# Mutating a nanobody against a bacterial phosphoribosylglycinamide formyltransferase

The target was a bacterial phosphoribosylglycinamide formyltransferase, or possibly one domain of it. The site comprised a helix near its C terminus, the positively charged tail that follows, and neighbouring strands and loops.

Target sequence: MSEQQIERVRRLCLALPETSEKLSHGEPTFFVVKKVFVMFANNHHDDGRIAVWLPVPPGAQPALIASSPEAYFRPPYVGHRGWVGIELGRISDDDLNYHIQVAWELIAPKRLLARRDNLP

Starting binder, a 126-residue nanobody: QVQLQESGGGLVQPGSSLRLSCAASGFTDDERLSHWVRQAPGKGPEWVSIILEFNGGTNYATSVKGRFSISRDNPSKTLYLQMNSLRPEDSAVYYCARVVLDEDDDDPIPPLTDYRGQGTQVTVSS

Folding the sequences together gives this model.
Amino acid sequence: MSEQQIERVRRLCLALPETSEKLSHGEPTFFVVKKVFVMFANNHHDDGRIAVWLPVPPGAQPALIASSPEAYFRPPYVGHRGWVGIELGRISDDDLNYHIQVAWELIAPKRLLARRDNLP
Amino acid sequence: QVQLQESGGGLVQPGSSLRLSCAASGFTDDERLSHWVRQAPGKGPEWVSIILEFNGGTNYATSVKGRFSISRDNPSKTLYLQMNSLRPEDSAVYYCARVVLDEDDDDPIPPLTDYRGQGTQVTVSS
């Protein structure tokens, strides 16, 4: 189960420009250039979750949690910066991909955003 | 420094449509993620909709899905929110917003800044 979820996350994250994966504090962590845009969290501090933590637009964290509390939560460490946790077993691939793309656009250097007009 | 100006609000009956506009000026190229936020009296801000610059993809808060549509006119850099089938619970001040990230910050988890305009009032009353 967790292997299927990390492979799902890995595929979506690494499809985006200039991304890489490294272990950080024992968990797969995804970077665009030098900045983190997705953290994988498997049963972090025995919370029983298989999740990602990722940035969302300022103010979106409480709205997401209120609308779908079964899927979204405030993660530790980065939750105070407005990041959201997503339970991977409770989110569709389309919605997860959307959140990963938003997270990437939030964090990516401007030079990568300027290339977006050349995408299909 | 970016300046954002919302317009198109008003007092309407339930079931009506309104189209909000957001003019933007004073840009640097640091802005990303055009989005709409609304705030009703006595409540916290609620994210409404977003359009990605990366690929034009859109998403909406569950409360407005199927009724609201975000779009952007690239030549004029104007952001729009088409609001159909308006309900009393949609009454709020609506803000357009952008996110800015300081690329020179060495923090691998940098803070994000949200800029928004003065807002435009939408009131839906029976």

All structures and binding effects described here were computed, not measured. Numbering runs sequentially along each chain rather than by an antibody scheme, and CDR1 to CDR3 are the binder's recognition loops. Each round mutated the best design so far, and only improvements were carried forward.

## Round 1: F54M and N55S

In CDR2, F54 lay against target L16, Q101, W104 and L119, while N55 hydrogen-bonded to target Q101. Weaker binding was computed for the pair. M54 kept a backbone hydrogen bond to target E105 but shifted to L113 and A114, and S55 bonded to E105. Leaving the aromatic ring's niche may have been costly, although neither mutation was tested alone.

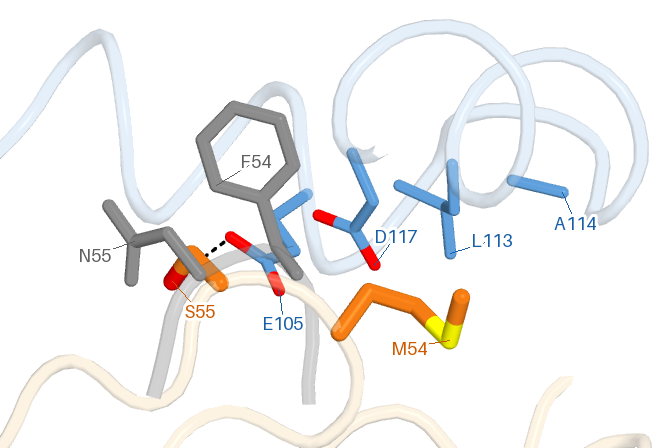
F54M and N55S near target E105, L113 and A114, with the old binder overlaid on the new pose (old side chains gray, new orange, target residues blue). In every panel, a dashed line is a polar contact in that particular model; the discussion ignores those that don't recur across predictions.

## Round 2: L52V, T58R and E103Y

Binder L52 touched target Q101, V102 and E105, and T58 grazed target Y98. Binder E103 met target P109 and K110, hydrogen-bonding to the latter's backbone. The mutations were predicted to make the binder less potent. V52 touched only target Y98, R58 found no lasting partner, and Y103 lay against target K35 and P109. Reduced helix coverage and the lost backbone bond were plausible causes.

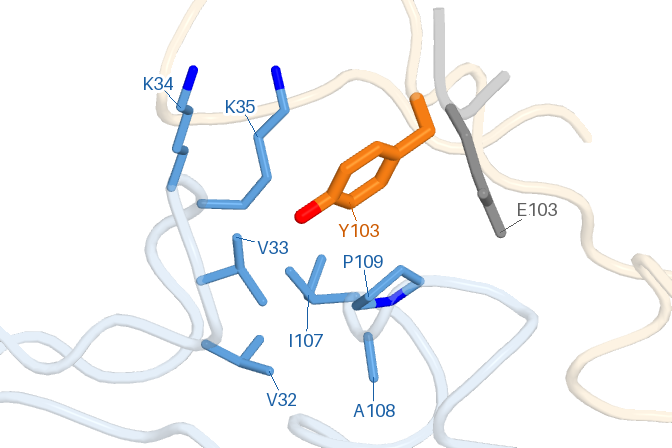
E103Y near target K35, I107 and P109.

## Round 3: I50F and P108W

Binder I50 rested on target Y98 and V102, and P108 paired backbone to backbone with target V36. Following these mutations, the target was expected to be bound far worse. Yet F50 added target P57 and W108 added target F31. The bulky rings may have strained the fit, but the contacts did not explain so large a drop.

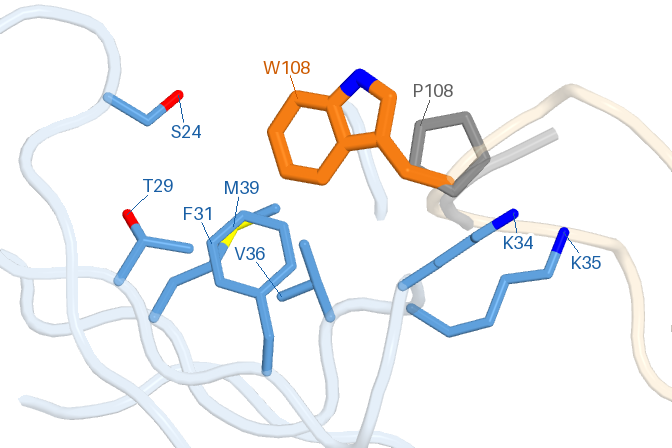
P108W near target F31, K35 and V36.

## Round 4: L52R

Binder L52 sat on the target helix among Q101, V102 and E105. With arginine there, the nanobody was predicted to bind less strongly. R52 hydrogen-bonded to target Q101 and formed a salt bridge with E105, but binder R32 lost its bonds to the backbone of target E105 and L106. A new charge pair apparently could not compensate for replacing a hydrophobic side chain and unsettling its neighbours.

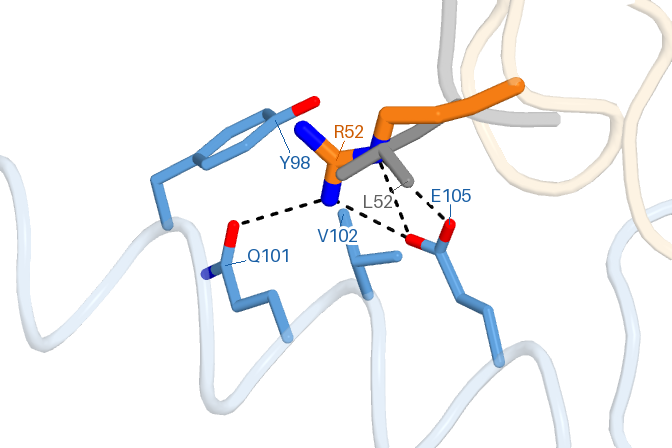
L52R near target Q101, V102 and E105.

## Round 5: P108E and P110G

In CDR3, P108 bonded to the backbone of target V36, and P110 leaned on target K35. The computation gave weaker binding. E108 gained a salt bridge with target K22, while G110 only brushed target K35 and R81. Proline restricts backbone motion, so removing both may have left the loop too flexible.

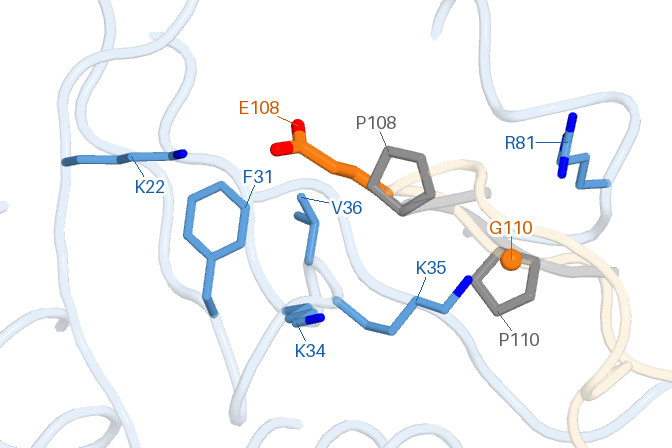
P108E and P110G near target K22, K35 and V36.

## Round 6: L101F and D114N

Binder L101 touched target I107, and D114 touched target P58. The mutations left predicted potency about equal to that of the best design so far, and were not kept. Both new side chains retained the same partners, suggesting some tolerance at these positions.

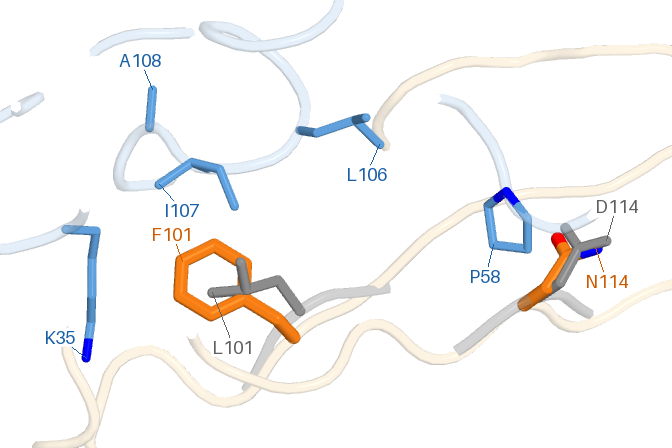
L101F and D114N near target I107 and P58.

## Round 7: D29F and P108L

Binder D29 hardly reached target K110, while P108 made its backbone bond to target V36. After mutation, the target was expected to be bound about as well as before, so the design stayed unchanged. F29 remained peripheral and L108 preserved the bond, which evidently did not require proline.

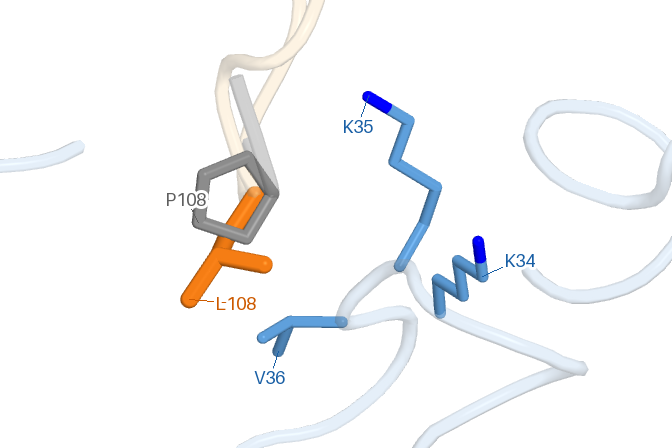
P108L near target K34, K35 and V36.

## Round 8: R32G, F54H and D105Y

Binder R32 hydrogen-bonded to the backbone of target E105, L106 and A108. F54 occupied its niche by target L16 and W104, and the backbone of D105 bonded to target K35. So mutated, the nanobody was predicted to bind less strongly. G32 lost the arginine's bonds, H54 gained polar contacts but left target L16, and Y105 kept its backbone bond. Removing arginine was a likely cost, though not separable from the other changes.

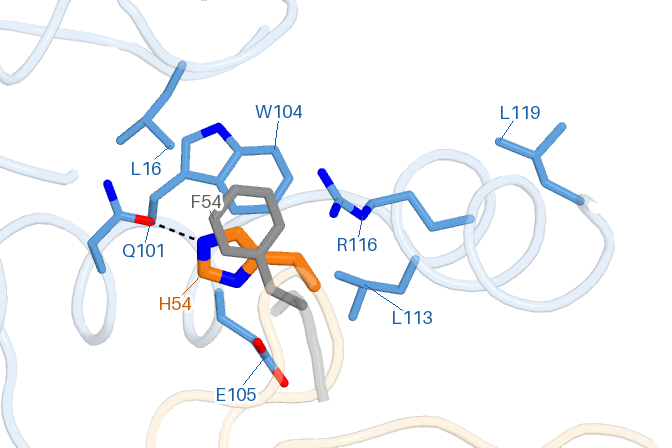
F54H near target L16, Q101, W104 and E105.

## Round 9: L101R and D105S

Binder L101 rested against target I107, and D105 held target K35 through its own backbone. Tighter binding was computed, and this became the best design so far. R101 still touched target I107 and also hydrogen-bonded to its backbone, while S105 kept the K35 bond. Binder I109 and P110 gained contact with target R81 and I107, respectively. Arginine's long stem may have stood in for leucine while its tip added a bond, though serine could also have contributed.

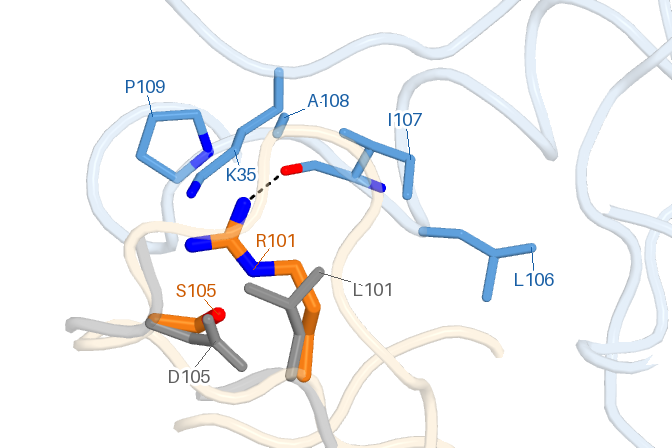
L101R and D105S near target I107 and K35.

## Round 10: D30Y and E103Q

Binder D30 skimmed target K110, whereas E103 lay against target P109 and K110 and bonded to the K110 backbone. The pair was predicted to render the binder far less potent. The complex could not be modelled reliably, leaving the new contacts unknown. Both mutations removed negative charge near a target lysine, which may have weakened electrostatic attraction.

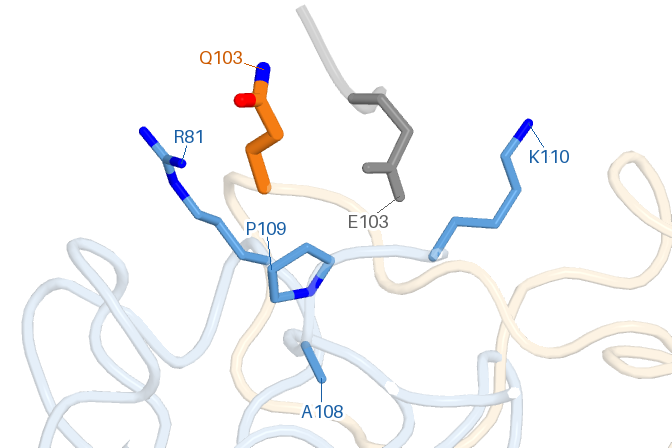
E103Q near target P109 and K110, with the variant overlaid on the earlier design's pose.

## Round 11: L33V

In CDR1, L33 touched target V102, E105 and L106, and its backbone bonded to E105. Following L33V, the target was expected to be bound better, and the mutation was carried forward. V33 gave up target V102 but kept the rest, while binder E53 gained contact with target L113. The shorter side chain perhaps let the loops settle more comfortably against the helix.

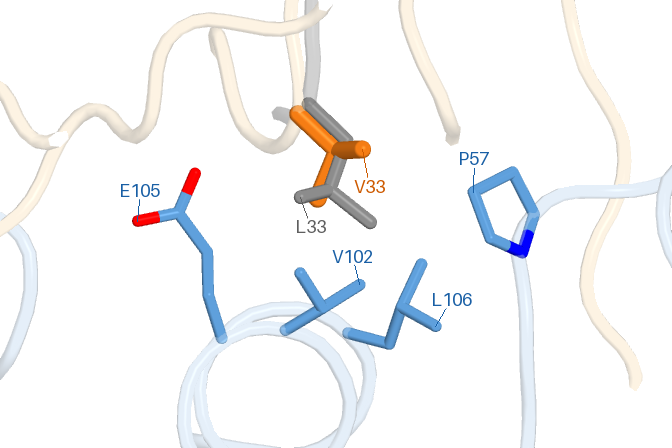
L33V near target V102, E105 and L106.

## Round 12: R32Y and P110E

Binder R32 still gripped the target backbone at E105, L106 and A108, and P110 touched target K35 and I107. With both replaced, the nanobody was predicted to bind far less strongly. E110 formed a salt bridge with target K35, but Y32 made no stable contact, and binder V33 and R101 lost their earlier hydrogen bonds. As in round 8, the result suggested, without isolating it, a need for arginine at the helix end, where backbone carbonyls lie exposed.

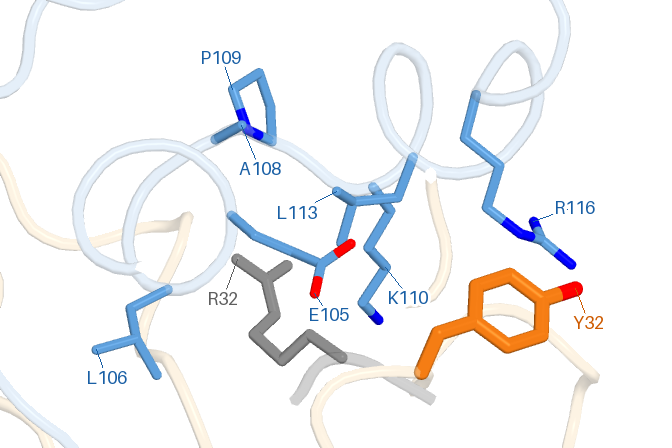
R32Y near target E105, L106 and A108.

## Round 13: E53I and R101L

Binder E53 now formed a salt bridge with target R115 and touched L113, while R101 bonded to the backbone of target I107. Much weaker binding was computed. I53 contacted target R116 instead, and L101 touched I107 without the hydrogen bond. Each hydrophobic replacement removed a polar interaction, and either loss could have mattered.

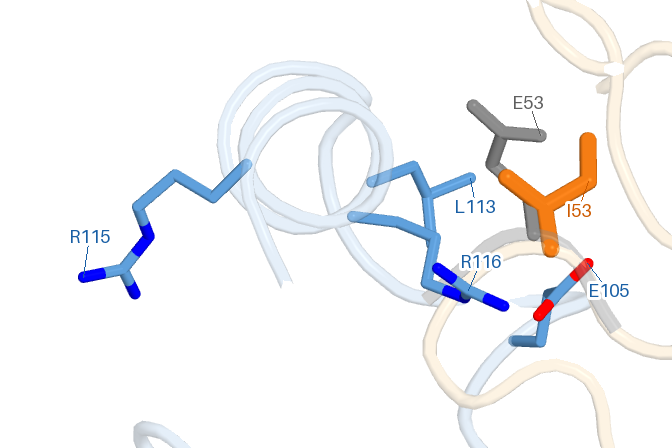
E53I near target L113, R115 and R116.

## Round 14: E53R

This time binder E53, the partner of target R115, was mutated alone. The change was predicted to leave the binder far less potent. R53 kept the backbone bond to target E105 and the contact with L113, but lost R115. Together with round 13, this implied that the target's basic tail preferred a negative charge here.

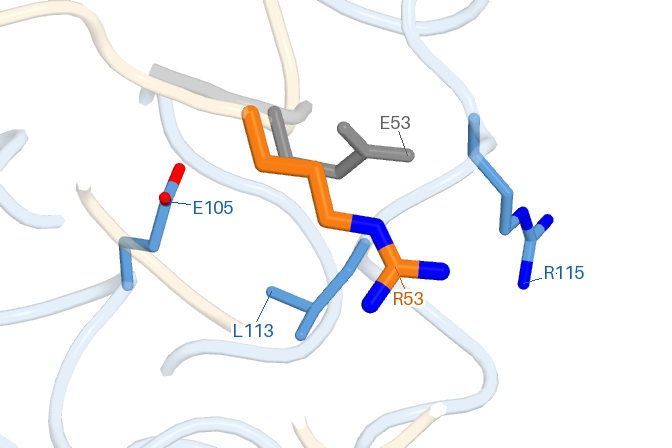
E53R near target E105, L113 and R115.

## Round 15: T28E, D106N and D114V

Binder T28 had no consistent partner, D106 scarcely met target K35, and D114 rested on target P58. After these mutations, the target was expected to be bound better, and all three were kept. The backbone of E28 bonded to target K110, N106 stayed marginal, and V114 remained on P58. Valine may have suited the nonpolar proline ring, and glutamate the basic tail, but their contributions were not separated.

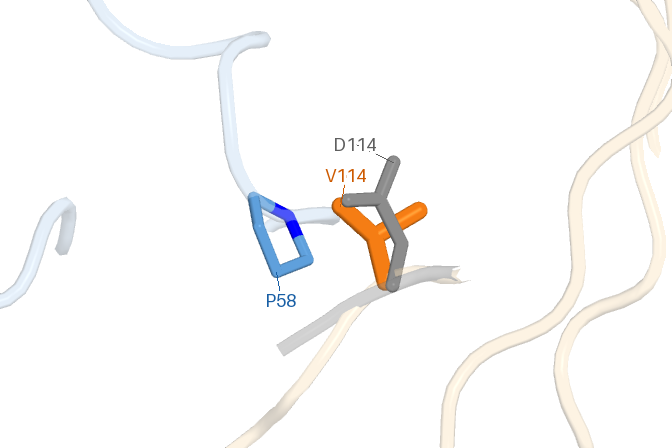
D114V beside target P58.

## The design with T28E, L33V, L101R, D105S, D106N and D114V

The best design overall combined rounds 9, 11 and 15. It was predicted to bind far better than the starting nanobody, with a confidently modelled interface.

Final sequence: QVQLQESGGGLVQPGSSLRLSCAASGFEDDERVSHWVRQAPGKGPEWVSIILEFNGGTNYATSVKGRFSISRDNPSKTLYLQMNSLRPEDSAVYYCARVVRDEDSNDPIPPLTVYRGQGTQVTVSS

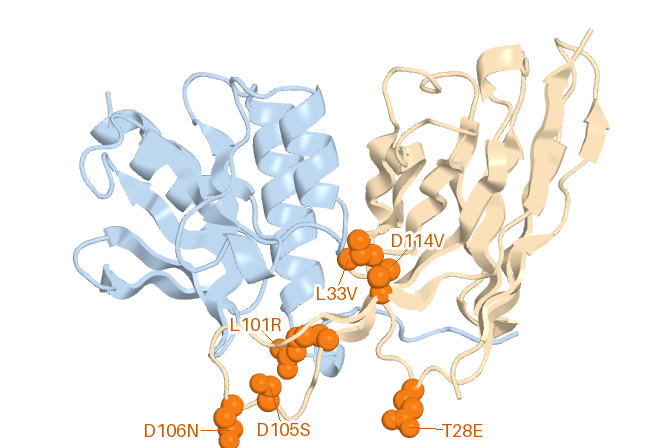
The final complex, with the target pale blue, the binder pale orange and side chains that differ from the start as orange spheres.

## What this target wants from a binder

At the end of the target helix, the predictions favored side chains that donate hydrogen bonds to the backbone, as binder R32 and R101 did. Along the helix they favored well-sized hydrophobic residues: valine at binder position 33, leucine at 52, and probably isoleucine at 50 and phenylalanine at 54. Toward the basic tail they favored acids, most clearly binder E53 facing target R115, and probably binder D30 or E103 near target K110. CDR3 held target K35, V36 and R81 largely through its backbone, while a small nonpolar residue at binder position 114 appeared to suit target P58.

The predictions argued against replacing binder R32, removing those acids, introducing bulky rings at 50 and 108 together, or giving up P110, although most of that evidence came from combined mutations. New salt bridges from binder positions 52, 108 and 110 all appeared in designs with weaker predicted binding, so an added contact had to be weighed against what it displaced.